# Building a Nanobody Against a Nattectin-Like Lectin

Our target is the galactose-specific lectin nattectin-like, from the fish *Thalassophryne amazonica*.

Target sequence: MKLCSDHCCARCPYGWIRYGNRCYMFFYQQMTWAQAERYCTHRGGNLASIPDDGVLDFLRGYVYRVTGAYRQVWLGGHDAVEEGIWMWSNGDRFYFKKWAKGQPNNGGRGEHCMEMNYKGQYVNDTCCGQRRHFFCARNL

Starting nanobody, numbered like the target by simple count along the chain: EVQLVESGGGLVQAGESLRLSCAASGSIASFSKLGWYRQPPGKQREGVAAILSEGLALYAESVKGRFAISKANAKNTVYLQMNSLRPEDTAVYYCKVVLGDTSYWGQGTQVTVSS

Everything said here about structures, contacts and outcomes comes from computer models, and none of it has been measured in an experiment.

## 1. Leu58His

The first design makes one substitution, Leu58His, in the binder's second binding loop, CDR2. It is predicted to be harmful, by a large margin, so the starting nanobody stays the current lead. In that lead, Leu58 rests against the target's Trp33 and His78, a greasy contact with two ring-bearing residues. With His58 the model no longer settles on a reliable complex, so there are no new contacts to read. A likely reason is polarity: histidine is a poorer match than leucine for a site that offers mostly nonpolar contact.

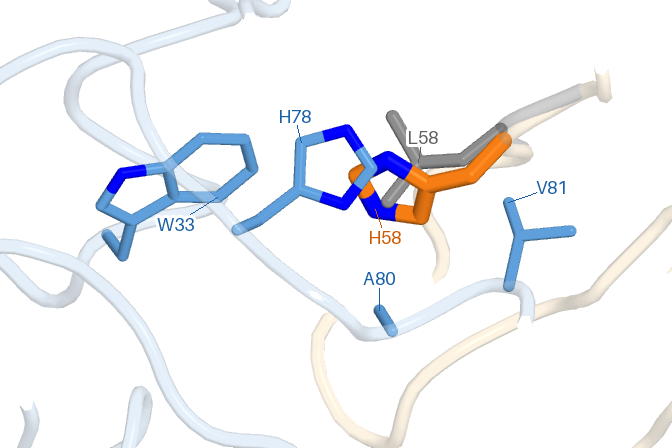
Close-up of Leu58His laid onto the earlier design's pose, with the old side chain gray, the new one orange, and target residues Trp33, His78, Ala80 and Val81 blue. In every panel, a dashed line is a polar contact in that particular model; the text goes by what most predictions agree on, which may be fewer bonds.

## 2. Glu54Asp, Ala57Pro and Asp101Lys

The next design carries three substitutions: Glu54Asp and Ala57Pro in CDR2, and Asp101Lys in CDR3, the third binding loop. Predicted binding is weaker than the current lead's, and none of the three is kept. Asp54 does what Glu54 did, hydrogen bonding to the target's Thr32 and touching Ala34, and its backbone adds a hydrogen bond to Arg38. Pro57 only grazes Arg38, where Ala57 had no steady contact. The clearest loss is at 101, where Asp101 forms a salt bridge with the target's Arg109 and Lys101 cannot, since both now carry positive charge. That lost attraction may contribute, but three changes made together cannot be told apart.

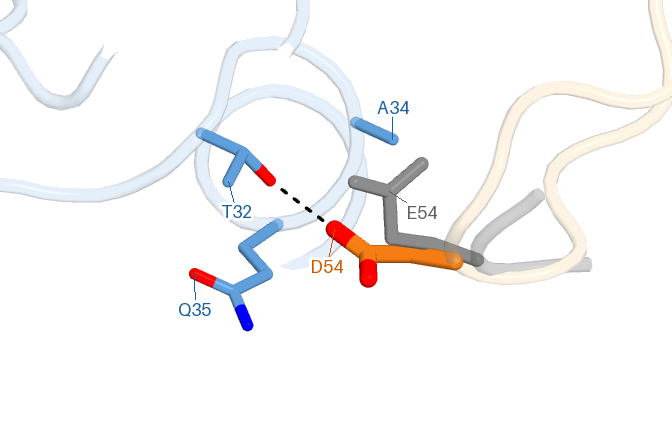
Close-up of Glu54Asp, with target residues Thr32, Ala34 and Gln35.

## 3. Lys33His and Leu52Phe

Now a pair: Lys33His in CDR1, the first binding loop, and Leu52Phe in CDR2. This design is superior to the current lead by the score, so both substitutions are carried forward. Lys33 had hydrogen bonded to the backbone of the target's Ala80; His33 gives that up and lies against His112 instead. Leu52 had touched Trp33, Ala34 and Glu111. Phe52 keeps the first two, leaves Glu111, and reaches Ala80 and Cys128. Nearby, the binder's Tyr37 now contacts Glu82, and Ala50 contacts Ala80 and Val81. Phenylalanine's larger aromatic surface probably suits this nonpolar patch beside a tryptophan, though the pair shares the credit.

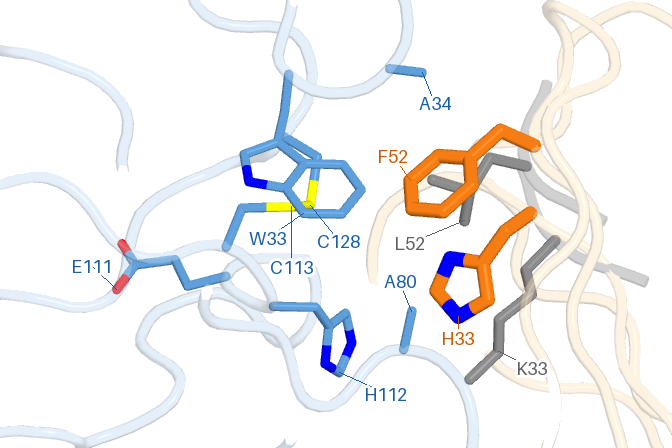
Close-up of Leu52Phe and Lys33His, with target residues Trp33, Ala34, Ala80, Glu111, His112, Cys113 and Cys128.

## 4. Ala50Phe

If a larger side chain sits well at 52, what about its neighbor in CDR2? This design tests Ala50Phe alone, and predicted binding is far weaker. The lead keeps Ala50, whose small side chain nestles against the target's Ala80 and Val81. Once Phe50 takes its place, the modelled complex is too uncertain to interpret. Size is the natural suspect: alanine already fits closely here, and a whole aromatic ring probably needs room that the interface doesn't have.

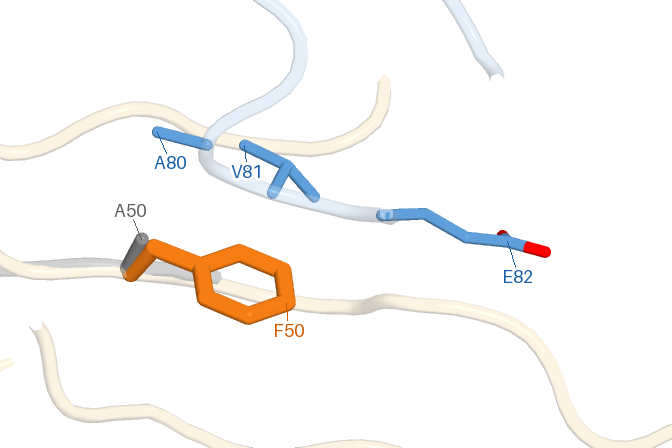
Close-up of Ala50Phe laid onto the earlier design's pose, with target residues Ala80, Val81 and Glu82.

## 5. Gly100Ser, Asp101Arg and Thr102Ala

Three neighbors in CDR3 change at once: Gly100Ser, Asp101Arg and Thr102Ala. The predicted effect is positive, and the current lead takes on all three. The contacts do little to explain it. Ser100 makes light contact with the target's Gly108 and Arg109, where Gly100 had nothing steady. Asp101 was resting against Arg109, and Arg101 touches it only lightly. Position 102 has no steady contact before or after. Elsewhere, His33 now also meets Ala80. An arginine facing an arginine is not an obvious gain, so it is safest to say that this trio is tolerated and favored together, for reasons the contacts don't reveal.

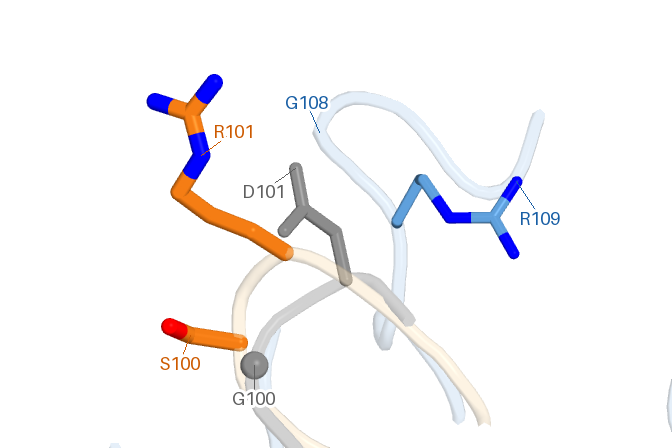
Close-up of Asp101Arg and Gly100Ser, with target residues Gly108 and Arg109.

## 6. Phe52Tyr and Glu54Gln

Back in CDR2, this design combines Phe52Tyr with Glu54Gln, two substitutions that keep the side chains close to their old size. It is inferior by the score, and badly so; the lead is unchanged. Phe52 had been covering Trp33, Ala34, Ala80 and Cys128 on the target, while Glu54 lay against Gln35 and used its backbone to hydrogen bond with Arg38. The new complex is not modelled reliably enough to show what replaces them. Tyrosine brings a polar hydroxyl to a largely nonpolar patch, and glutamine removes a negative charge. Either could matter, and this design can't say which.

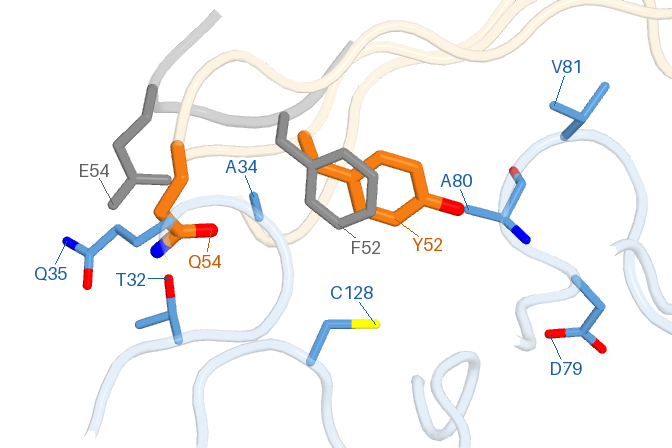
Close-up of Phe52Tyr and Glu54Gln laid onto the earlier design's pose, with target residues Thr32, Ala34, Gln35, Asp79, Ala80, Val81 and Cys128.

## 7. Leu58Ile

Position 58 returns with a much gentler substitution, Leu58Ile. Even so, it is predicted to be harmful, again by a large margin, and Leu58 stays. Leucine and isoleucine have the same atoms and are equally greasy; they differ in where the side chain branches. Yet the model loses its grip on the complex, and the contacts with the target's Trp33 and His78 can no longer be relied on. Since polarity barely changes, the shape of the side chain probably matters here as well as its greasiness.

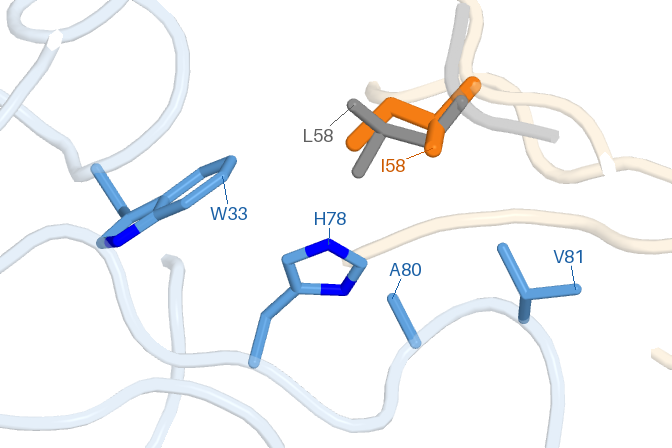
Close-up of Leu58Ile, with target residues Trp33, His78, Ala80 and Val81.

## 8. Phe52Leu, Leu56Asn and Tyr59Gly

This design makes three CDR2 substitutions: Phe52Leu, Leu56Asn and Tyr59Gly. Predicted binding is far weaker, and all three are dropped. In the lead, Phe52 covers Trp33, Ala34, Ala80 and Cys128; Leu56 lies against Trp33, Ala34, Glu37 and Arg38; and Tyr59 lightly brushes Val81 and Met87. The variant yields no dependable complex for comparison. All three substitutions trim or remove nonpolar surface, which plausibly hurts at a site built around Trp33, but the design doesn't show how much each one costs.

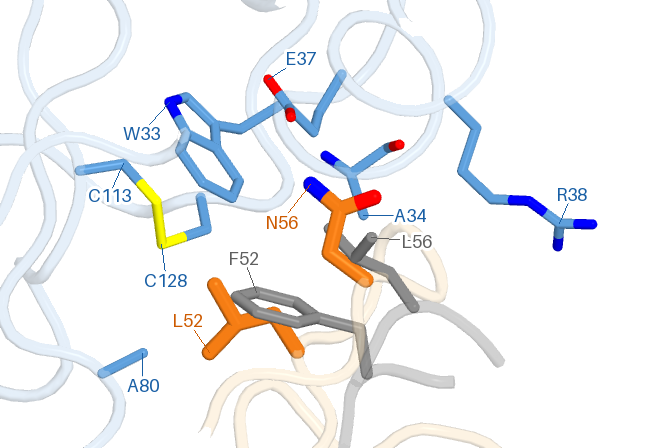
Close-up of Phe52Leu and Leu56Asn laid onto the earlier design's pose, with target residues Trp33, Ala34, Glu37, Arg38, Ala80, Cys113 and Cys128.

## 9. Leu34Met

Next comes a residue that doesn't touch the target at all: Leu34Met, in CDR1. The substitution is predicted to be helpful, and Met34 joins the current lead. Neither side chain has a steady target contact, so any benefit must be indirect. Around it, Phe52 gains contact with Cys113, and the binder's Lys96 forms a salt bridge with Glu83. In exchange, Tyr37 loses a hydrogen bond to the backbone of Val81, and Glu54 moves off Gln35. Perhaps the more flexible methionine lets the neighboring loops settle a little differently, but that is only a guess from the pattern.

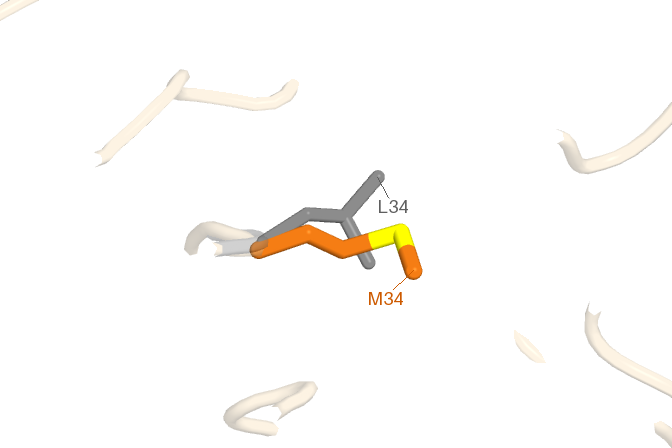
Close-up of Leu34Met, with no target residue close enough to be drawn.

## 10. His33Lys, Phe52Leu and Ala102Thr

Three positions now go back to their starting residues: His33Lys, Phe52Leu and Ala102Thr. By the score this design is far inferior to the current lead, which stands. Here the new contacts can be read. Lys33 recovers its hydrogen bond to the backbone of Ala80 but leaves His112. Leu52 holds Trp33 and Ala34 while losing Ala80, Cys113 and Cys128. Thr102 merely grazes Arg109, as Ala102 did Gly108. Tyr37 also loses its contacts with Glu82 and Glu83, though it regains the Val81 backbone bond. The smaller reach of leucine at 52 is a reasonable part of the explanation, not a proven whole.

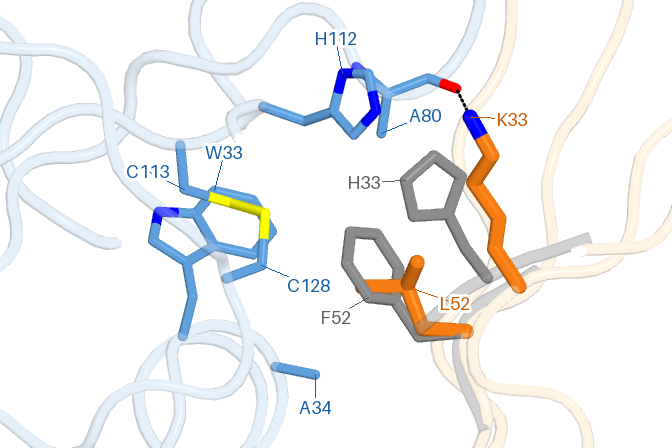
Close-up of Phe52Leu and His33Lys, with target residues Trp33, Ala34, Ala80, His112, Cys113 and Cys128.

## 11. Ala102Tyr

This design tests position 102 in CDR3 by itself, with Ala102Tyr. The predicted effect is strongly negative, so Ala102 remains. The alanine had only a glancing contact with the target's Gly108, and Tyr102 has no steady contact despite its size. The more telling change is at a distance: the salt bridge between the binder's Lys96 and the target's Glu83 disappears. A bulky ring in place of a very small side chain may well disturb the loop that both residues belong to.

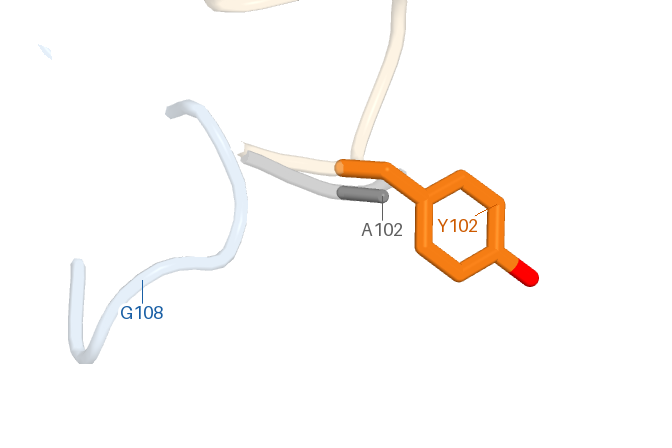
Close-up of Ala102Tyr, with target residue Gly108.

## 12. Ser32Arg, Leu58Val and Ser100Arg

One substitution in each binding loop comes next: Ser32Arg, Leu58Val and Ser100Arg. Together they are predicted to be very harmful, and the lead keeps its own residues. Ser32 had grazed the target's Cys128, Ser100 had lightly met Gly108, Arg109 and Gly110, and Leu58 had its usual place against Trp33 and His78. No trustworthy arrangement emerges for the variant. Valine is shorter than leucine, so weaker filling at 58 is a fair suspicion, but the two added arginines leave the cause open.

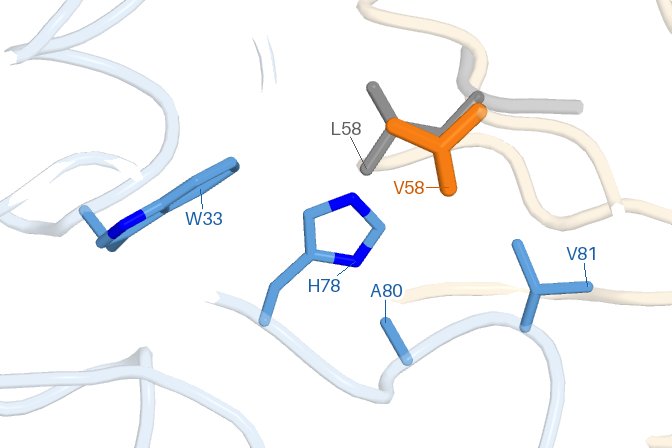
Close-up of Leu58Val, with target residues Trp33, His78, Ala80 and Val81.

## 13. His33Tyr and Ser100Glu

This design pairs His33Tyr in CDR1 with Ser100Glu in CDR3. Predicted binding drops a long way, and neither substitution is kept. His33 had been in contact with Ala80 and His112, and Ser100 lightly with Gly108, Arg109 and Gly110. On charge alone, a glutamate near the target's Arg109 might look attractive, yet the model finds no complex it can stand behind. The contacts don't explain the failure, and the two substitutions can't be separated.

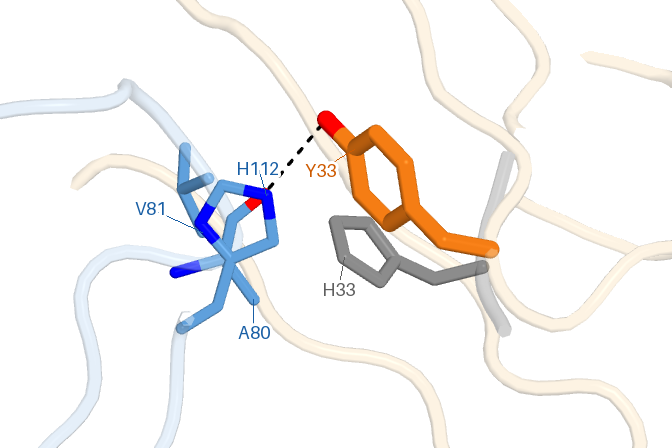
Close-up of His33Tyr, with target residues Ala80, Val81 and His112.

## 14. Phe52Trp and Glu54Ser

Position 52 now gets the largest aromatic side chain, in a design that joins Phe52Trp to Glu54Ser. It scores far below the current lead, and Phe52 and Glu54 stay. Phe52 spans Trp33, Ala34, Ala80, Cys113 and Cys128. Glu54 hydrogen bonds to Thr32, touches Ala34, and reaches Arg38 through its backbone. What the new residues do is unclear, because the complex is not predicted with confidence. Tryptophan may be too large for the space phenylalanine fills, and serine is shorter and uncharged; the blame can't be divided.

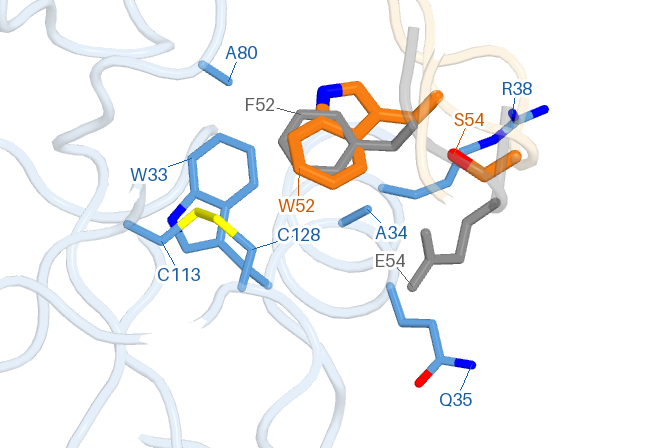
Close-up of Phe52Trp and Glu54Ser laid against target residues Trp33, Ala34, Gln35, Arg38, Ala80, Cys113 and Cys128.

## 15. Lys96Tyr

At the start of CDR3, this design makes a single substitution, Lys96Tyr. It is predicted to be harmful, and strongly. Lys96, which the lead retains, holds a salt bridge with the target's Glu83. Tyr96 finds a substitute, a hydrogen bond to the backbone of Ala80, while Phe52 loses its contact with Cys113. The simplest reading is electrostatic: tyrosine has no positive charge to offer Glu83, and the new hydrogen bond doesn't appear to make up for it.

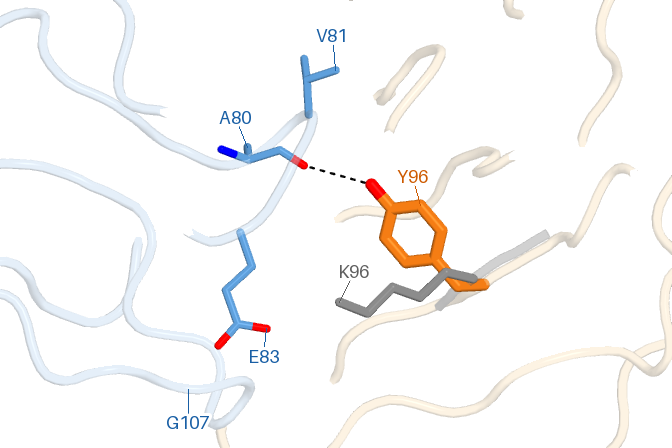
Close-up of Lys96Tyr, with target residues Ala80, Val81, Glu83 and Gly107.

## 16. Leu99His

Further along CDR3 comes Leu99His. Predicted binding is weaker, though the fall is not as steep as with Lys96Tyr, and Leu99 is kept. The leucine makes only slight contact with the target's Arg109 and Gly110, and His99 makes no steady contact at all. Losing a little nonpolar contact to a more polar side chain fits the direction of the result, but such a small change at the interface is thin evidence.

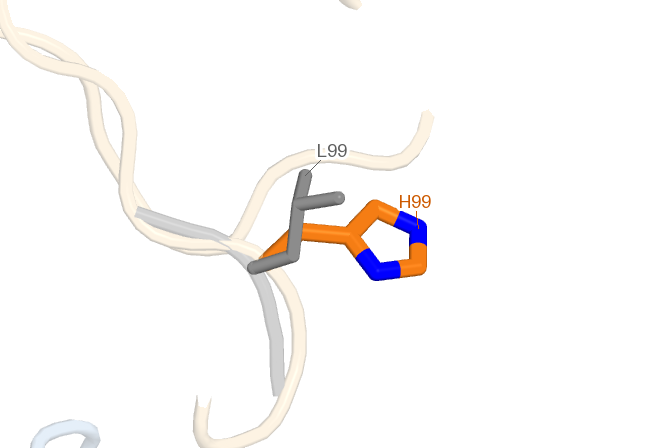
Close-up of Leu99His, with no target residue close enough to be drawn.

## 17. Tyr59Ser and Lys96Leu

This design combines Tyr59Ser in CDR2 with Lys96Leu in CDR3. The predicted effect is negative and large, so the lead is unchanged. Tyr59 had brushed Val81 and Met87, while Lys96 had its salt bridge with Glu83. The variant's complex is too poorly defined to give contacts. Leucine is uncharged and cannot form that salt bridge, which is a likely part of the loss, with the share due to Tyr59Ser unknown.

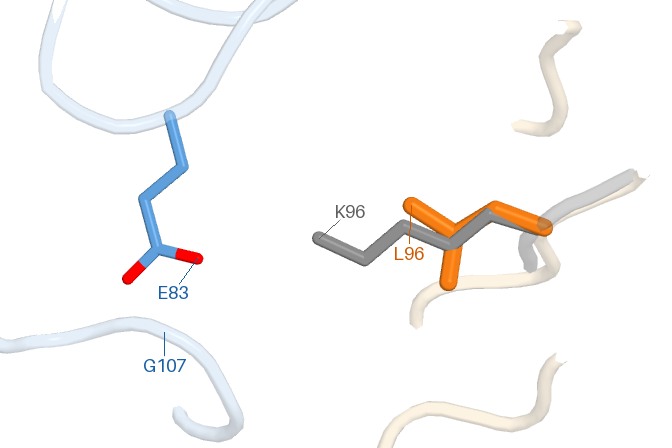
Close-up of Lys96Leu laid onto the earlier design's pose, with target residues Glu83 and Gly107.

## What this target wants from a binder

The best design overall is the one reached with Leu34Met. It differs from the starting nanobody by Lys33His, Leu34Met, Leu52Phe, Gly100Ser, Asp101Arg and Thr102Ala, and its predicted binding is far stronger.

Final sequence: EVQLVESGGGLVQAGESLRLSCAASGSIASFSHMGWYRQPPGKQREGVAAIFSEGLALYAESVKGRFAISKANAKNTVYLQMNSLRPEDTAVYYCKVVLSRASYWGQGTQVTVSS

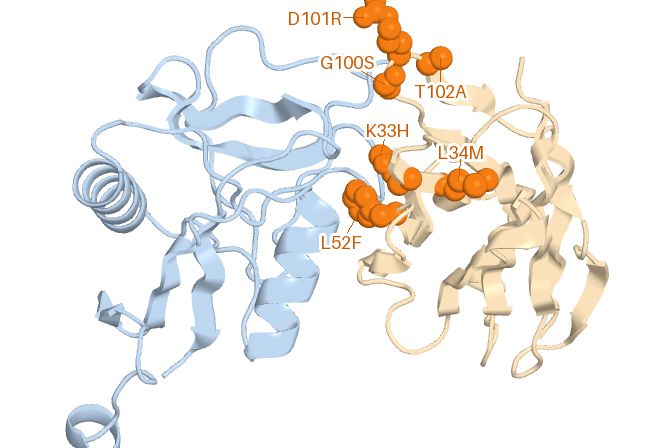
The whole final complex, with the target pale blue, the binder pale orange, and the side chains that differ from the start shown as orange spheres.

The predictions favor a nonpolar CDR2 set against the target's Trp33, Ala34 and Ala80. Position 58 wants leucine: histidine and isoleucine each fail alone, and valine fails in company. Position 50 wants something small, since phenylalanine fails alone. At 52, phenylalanine is the best choice seen; leucine, tyrosine and tryptophan all appear in losing designs, but always beside other substitutions. Leu56 and Glu54 are also worth keeping, with the same caution, as their replacements were never tested alone.

Around this core, the predictions favor a positive charge at 96 to meet the target's Glu83. Tyrosine there fails alone, and leucine fails alongside Tyr59Ser. Position 102 should stay small, because tyrosine is harmful even though alanine hardly meets the target. His33 looks suitable beside Ala80 and His112, though it was only ever changed in combination. Met34 helps without touching the target, a reminder that residues behind the interface can matter too.

The advice is least certain for the 100 to 101 stretch. Serine and arginine arrived there together with Ala102, and the contacts don't say why the trio is favored. What to avoid is clearer: bulk at 50 or 102, any of the tested changes to Leu58, and the loss of the charge at 96.